# Reading mutations at a protein interface: a minibinder against the YiiD C-terminal domain

The target is the YiiD C-terminal domain-containing protein from Endozoicomonas.

Target sequence: MIERKPELTEAFQQWVLSNIPMLNYMQLSFDSFNEQGLVMSCPLEPNINDKGTGFGGSIGTLATICGWTYTTIHAKAAIANPEAMIVEQSMSFKAPVTGSFKAICSSKIPDDFYQRLQEGRSGKLNLEIFIQSEGVEAATYKGFYIARAKS

Starting binder sequence: ELSEEDEESNEWVRKRLKKWIEKIVEDEELAEDIYEVLVDDEDYIQRKRNKYPDDSLEELAKRILRIILYLFGLDPKLFKKIQ

Both the structures and the binding outcomes described here are computed predictions; none has been measured.

1. Explain whether the Y35K candidate gains or loses affinity for the target compared with the working design, which at this point is the starting binder.

Result: It gains affinity, by prediction, and K35 is carried forward. Position 35 lies on the binder's helix 2, but neither the old tyrosine nor the new lysine makes a steady contact with the target. The contacts therefore don't explain the gain. Lysine is charged and comfortable in water, so it may simply suit an exposed spot better than an aromatic ring does.

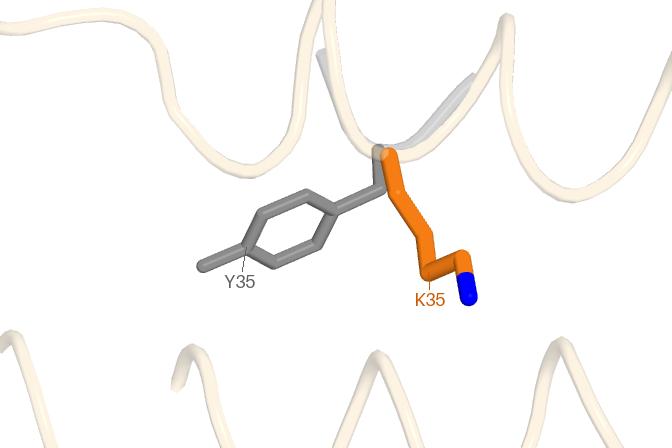
Close-up of Y35K, with the old side chain in gray and the new one in orange; no target residue (these are blue in the close-ups) is near enough to be drawn. Each close-up shows one of several predicted models, with close polar atoms joined by dashes; the text goes by what most predictions agree on, which may be fewer bonds.

2. Is the pair E36A and Y44F a neutral change as far as binding goes?

Result: No, it's detrimental; the candidate is predicted to bind worse, and the working design stays as it was. On helix 2, the binder's E36 forms salt bridges with the target's R116 and R121. A36 only grazes those arginines and K124. On helix 3, Y44 sits against the target's V87 and F144, and F44 keeps both while also reaching E88. The binder's D41 loses its packing against F144. Alanine has no charge to offer two arginines, which probably hurts, though the two mutations were not separated here.

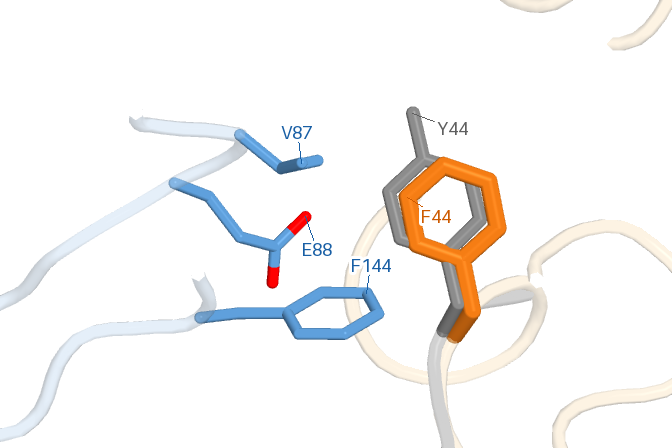
Close-up of Y44F beside the target's V87, E88 and F144.

3. Up, down, or flat: predicted binding after K48M?

Result: Flat. The candidate comes out about level with the working design, which is kept. K48, on the binder's helix 3, forms a salt bridge with the target's E88, while M48 has no steady contact with the target. Losing an ion pair might be expected to cost something. A likely reason it doesn't is that the neighboring R47 also pairs with E88, so the target's negative charge still has a positive partner.

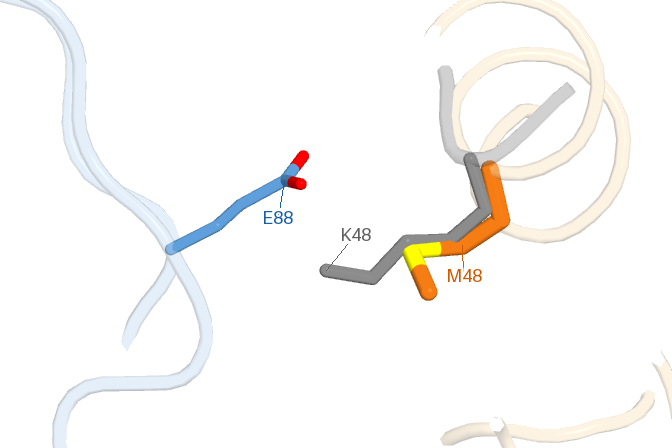
Close-up of K48M beside the target's E88.

4. Quick question: does combining V37F, D41K and R47Y make the binder bind the target better?

Result: No, it is predicted to bind far worse, and the working design stands. Before the change, V37 on helix 2 nestles against the target's S122, K124 and I146, and its backbone hydrogen-bonds to K124. D41, in a loop, forms a salt bridge with K124 and touches F144, and R47 on helix 3 pairs with E88. With all three replaced, the model no longer places the binder reliably, so no new contacts can be read. One plausible problem is that K41 brings a positive charge to a site where D41 was pairing with a positive lysine. The blame can't be divided among the three.

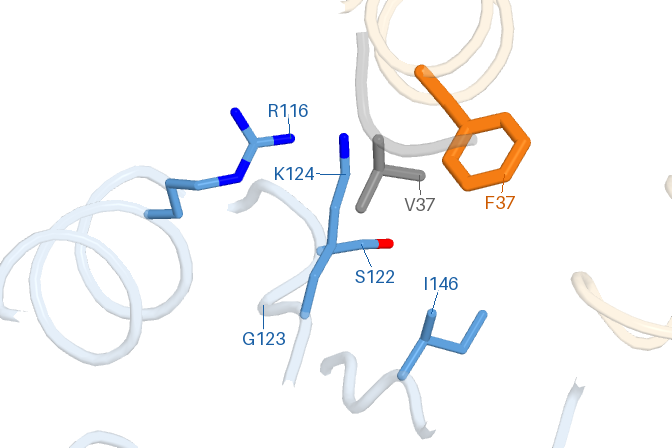
Close-up of V37F beside the target's R116, S122, G123, K124 and I146.

5. Categorise the set L30E, D33F and D41G: affinity-enhancing, affinity-reducing, or affinity-neutral.

Result: Affinity-reducing, and by a large predicted margin; the candidate is set aside. In the working design, D33 on helix 2 forms a salt bridge with the target's R116, lies against R121 and S122, and hydrogen-bonds to both the backbone and the side chain of S122. D41 pairs with K124, and L30 makes only slight contact with R148. The candidate's placement on the target is too uncertain to show replacement contacts. Phenylalanine and glycine carry no charge, so both aspartate salt bridges must go, a probable cause of the loss. The share due to L30E is unknown.

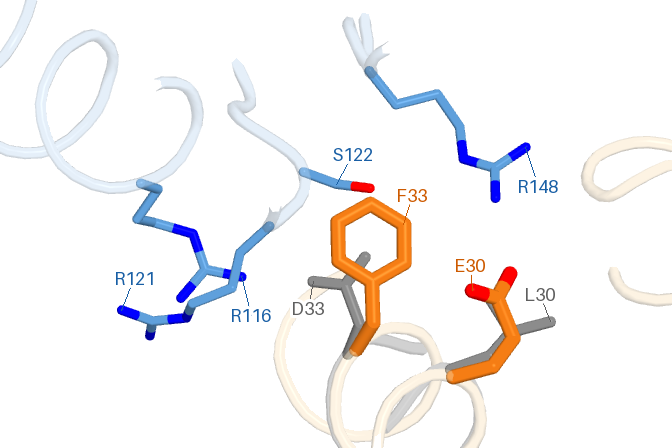
Close-up of L30E and D33F, laid onto the earlier design's pose, beside the target's R116, R121, S122 and R148.

6. Explain whether the candidate with V37I and D41Q gains or loses affinity for the target compared with the working design.

Result: It loses affinity, and the predicted drop is large, so nothing is carried forward. V37 starts out against the target's S122, K124 and I146, with its backbone hydrogen-bonded to K124, while D41 forms a salt bridge with K124 and meets F144. Afterward, the binding arrangement can't be predicted with confidence. Glutamine is polar but uncharged, so it cannot replace the ion pair with K124, which may be part of the trouble. Whether the bulkier isoleucine also contributes is left open.

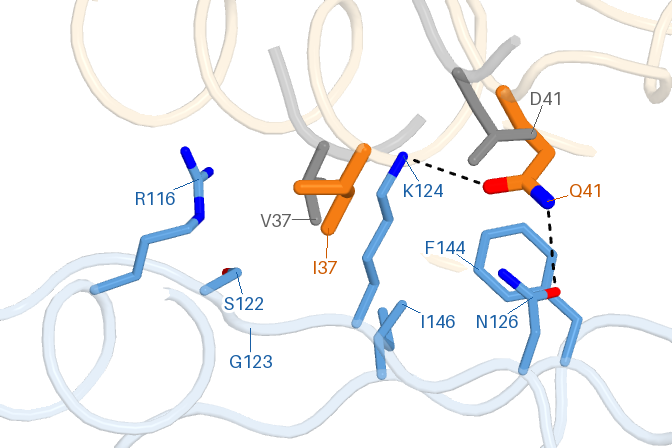
Close-up of V37I and D41Q beside the target's R116, S122, G123, K124, N126, F144 and I146.

7. Is D33Y a neutral change as far as binding goes?

Result: No, it's detrimental, with far weaker binding predicted; the working design keeps D33. This mutation stands alone, so the loss belongs to position 33. The aspartate's salt bridge with the target's R116, its hydrogen bonds to S122 and its packing against R121 and S122 are all at stake, and no dependable pose remains to show what Y33 does instead. Tyrosine is large and has no negative charge for R116, which likely accounts for much of the loss.

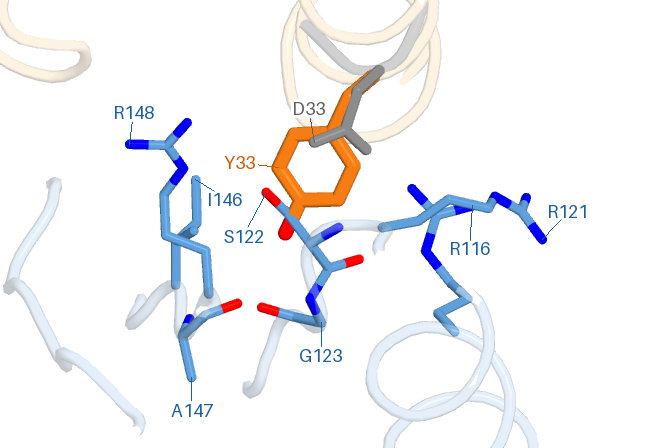
Close-up of D33Y, laid onto the earlier design's pose, beside the target's R116, R121, S122, G123, I146, A147 and R148.

8. Up, down, or flat: predicted binding after L30I, D33E and F72H together?

Result: Down, and a long way; the working design is unchanged. D33 brings its salt bridge with the target's R116 and its hydrogen bonds to S122, L30 lightly meets R148, and F72 on helix 4 rests against R148. The new contacts are unreadable because the predicted pose is unreliable. Glutamate keeps the negative charge but is longer than aspartate, so it may not fit the same compact set of contacts. With three mutations at once, that remains only a possibility.

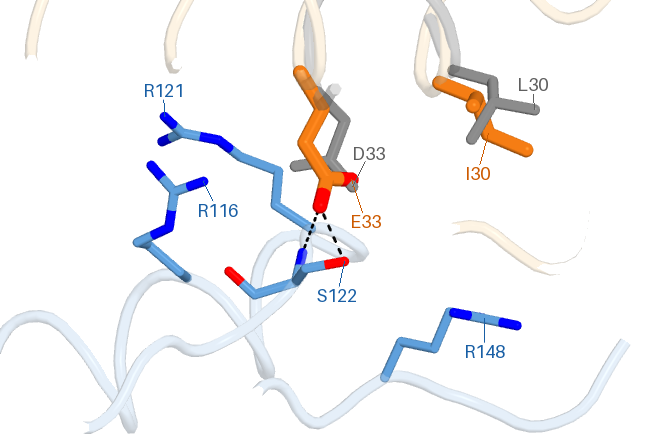
Close-up of L30I and D33E beside the target's R116, R121, S122 and R148.

9. Quick question: does pairing D33W with F72T make the binder bind the target better?

Result: No, it is predicted to bind far worse, and the working design remains. D33 again stands to lose its salt bridge with the target's R116 and its hydrogen bonds to S122, and F72 its packing against R148. The model gives no trustworthy position for either new side chain. Tryptophan is bulky and uncharged, a poor stand-in for a small acid facing an arginine. F72T may add to the damage, but this pair can't show it.

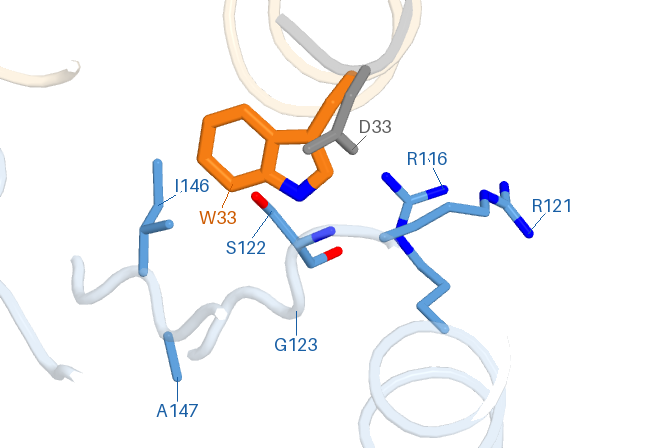
Close-up of D33W, laid onto the earlier design's pose, beside the target's R116, R121, S122, G123, I146 and A147.

10. Categorise the set V37T, Y44F and L71V: affinity-enhancing, affinity-reducing, or affinity-neutral.

Result: Affinity-enhancing, by prediction, and all three mutations are carried forward. T37 keeps V37's packing against the target's S122, K124 and I146 and its backbone hydrogen bond to K124, and adds a hydrogen bond to R116. F44 still rests against V87 and F144. On helix 4, L71 touched M85 and V87, whereas V71 touches only V87. Elsewhere, the binder's F72 gains contact with I146 and D41 loses its packing against F144. Threonine's hydroxyl allows polar contact that valine cannot make, which may help, but the gain belongs to the set.

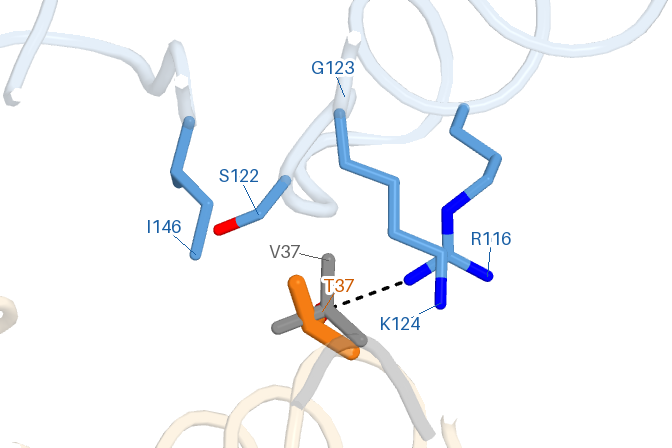
Close-up of V37T beside the target's R116, S122, G123, K124 and I146.

11. Explain whether the D33Y candidate, now tried in the updated working design, gains or loses affinity for the target.

Result: It loses affinity, again by a large predicted margin, and D33 stays. The aspartate makes the same contacts as before: a salt bridge with the target's R116, hydrogen bonds to S122, and packing against R121 and S122. Once more, the candidate has no reliable pose. The changed surroundings do not rescue tyrosine, which fits the inference that a small, negatively charged side chain is needed here.

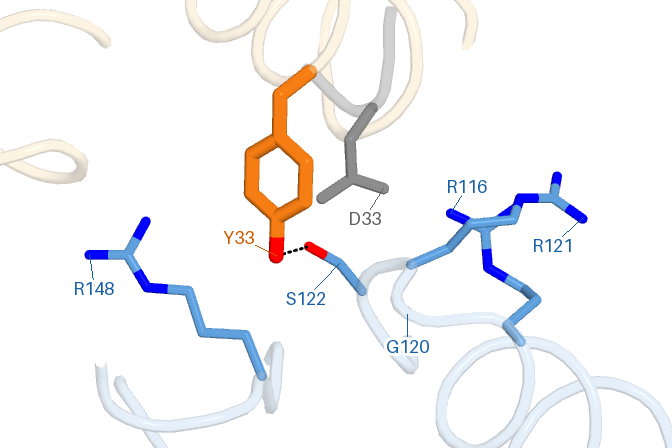
Close-up of D33Y beside the target's R116, G120, R121, S122 and R148.

12. Is V71E a neutral change as far as binding goes?

Result: No, it's detrimental, and the predicted loss is large; V71 is retained. Here the contacts can still be read. V71 lies against the target's V87, and E71 does too, while the binder's R47 gains packing against E88. The contact list thus looks almost intact. The likely problem is the kind of contact, since a charged glutamate is poorly matched to a greasy valine.

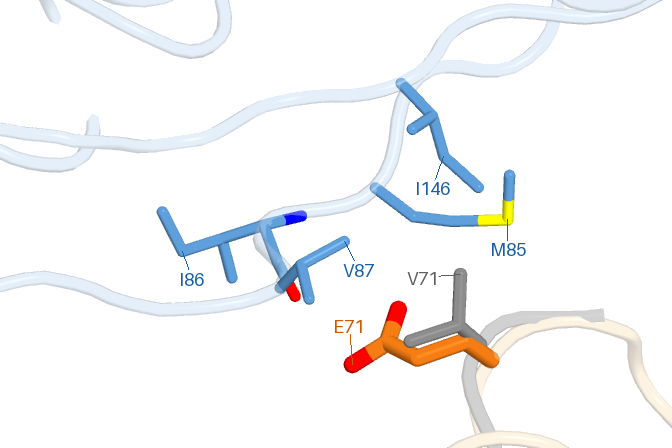
Close-up of V71E beside the target's M85, I86, V87 and I146.

13. Up, down, or flat: predicted binding after E1H and V39A?

Result: Down, by a large margin, so the working design is kept. E1 is in the loop at the start of the binder and V39 is on helix 2, and neither has a steady contact with the target beforehand. The candidate's pose is not dependable. The contacts don't explain this loss, and the two mutations can't be told apart.

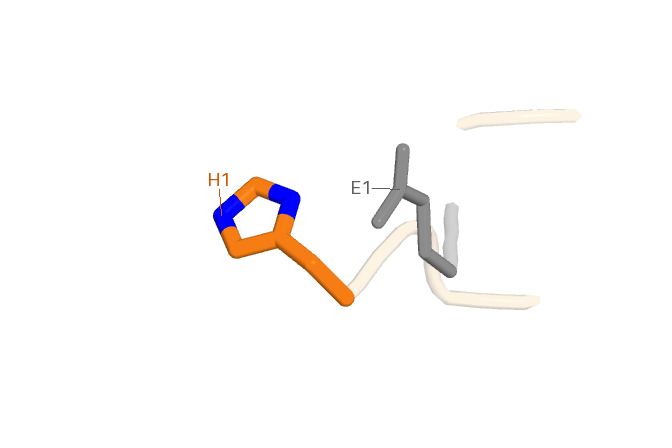
Close-up of E1H, laid onto the earlier design's pose; no target residue is near enough to be drawn.

14. Quick question: does combining L2Y and E7K make the binder bind the target better?

Result: Yes, predicted binding goes up, and both mutations join the working design. Position 2 is in the opening loop and position 7 on helix 1. Neither touches the target steadily before or after the change, so the contacts offer no reason for the gain, nor any way to share it between the two.

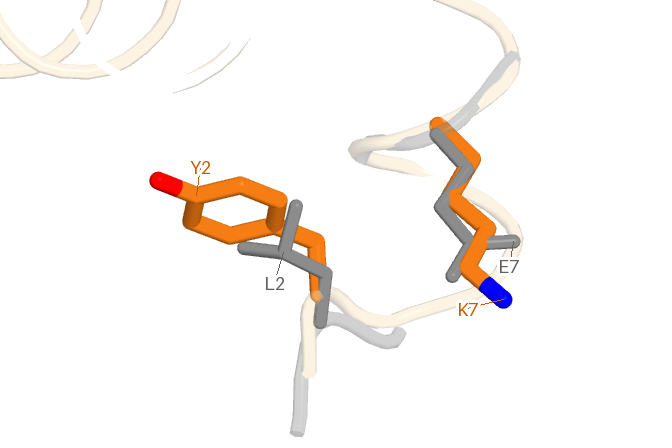
Close-up of L2Y and E7K; no target residue is near enough to be drawn.

15. Categorise E36Y: affinity-enhancing, affinity-reducing, or affinity-neutral.

Result: Affinity-reducing, by prediction, and E36 stays in the working design. The glutamate's salt bridges with the target's R116 and R121 disappear. Y36 makes a hydrogen bond to D112 and rests against R116 instead. These new contacts apparently don't make up for the lost charge pairing with two arginines.

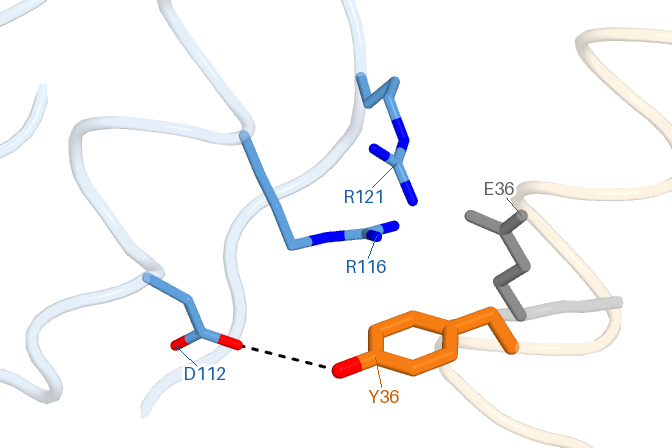
Close-up of E36Y beside the target's D112, R116 and R121.

16. Explain whether the candidate with K48M, V71A and K80D gains or loses affinity for the target compared with the working design.

Result: It loses affinity, by prediction, and is not carried forward. K48's salt bridge with the target's E88 shrinks to a slight touch from M48, though the binder's K51 now pairs with E88. V71's packing against V87 and I146 becomes faint contact with M85, V87 and R148 from A71. T37 gains packing against K124, and position 80, on helix 5, has no steady contact either way. Alanine's smaller side chain covers less greasy surface, which may explain part of the loss, but the three mutations are not separated.

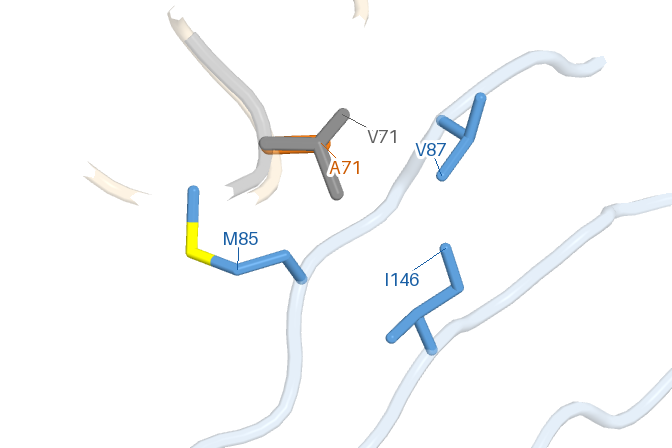
Close-up of V71A beside the target's M85, V87 and I146.

17. Is the set E22D, L65Q and K80D a neutral change as far as binding goes?

Result: No, it's detrimental; binding is predicted to be worse, and the working design holds. Positions 22, 65 and 80, on helices 1, 4 and 5, have no steady contact with the target before or after. The one recorded difference is that the binder's F72 loses its packing against the target's I146. That may matter, but it doesn't show which mutation is responsible.

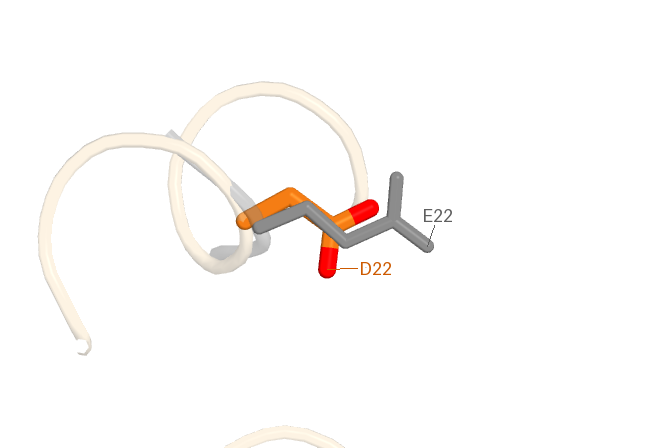
Close-up of E22D; no target residue is near enough to be drawn.

The best design overall is the one left after the last trial. It carries L2Y, E7K, Y35K, V37T, Y44F and L71V, and is predicted to bind far better than the starting binder, with a confidently modelled interface.

Final binder sequence: EYSEEDKESNEWVRKRLKKWIEKIVEDEELAEDIKETLVDDEDFIQRKRNKYPDDSLEELAKRILRIILYVFGLDPKLFKKIQ

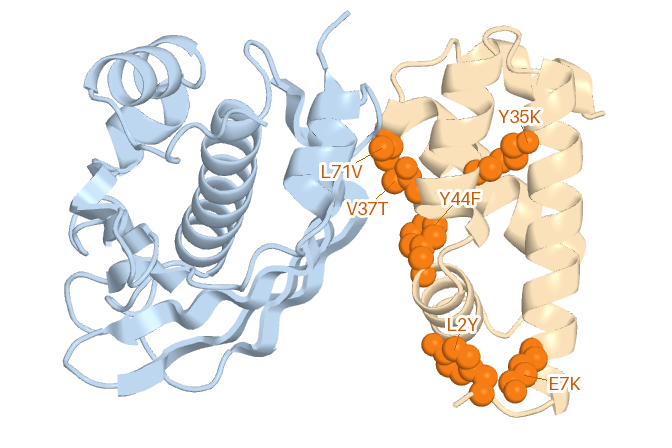
The whole final complex, with the target in pale blue, the binder in pale orange, and the side chains that differ from the start as orange spheres.

What this target wants from a binder

The predictions favor acids on helix 2 facing the target's arginines. Position 33 is the most demanding: keep aspartate, because tyrosine fails there twice on its own, and glutamate, phenylalanine and tryptophan all appear in losing sets. Position 36 favors glutamate, which pairs with R116 and R121. At 41, aspartate pairs with K124, and lysine, glycine and glutamine occur only in losing combinations.

Position 37 suits a small side chain. Threonine belongs to a winning set and adds a hydrogen bond to R116, while phenylalanine and isoleucine appear only in losing ones. Positions 44 and 71 favor greasy contact around V87: phenylalanine works at 44, and valine at 71, where glutamate is strongly disfavored and alanine looks too small, though it was tested only in company. F72 is best left alone, on tentative evidence.

Near E88, positive charge is expected to help, but K48 alone seems dispensable while R47 remains. Finally, mutations away from the interface can shift the prediction either way for reasons the contacts don't reveal, so they deserve testing one at a time.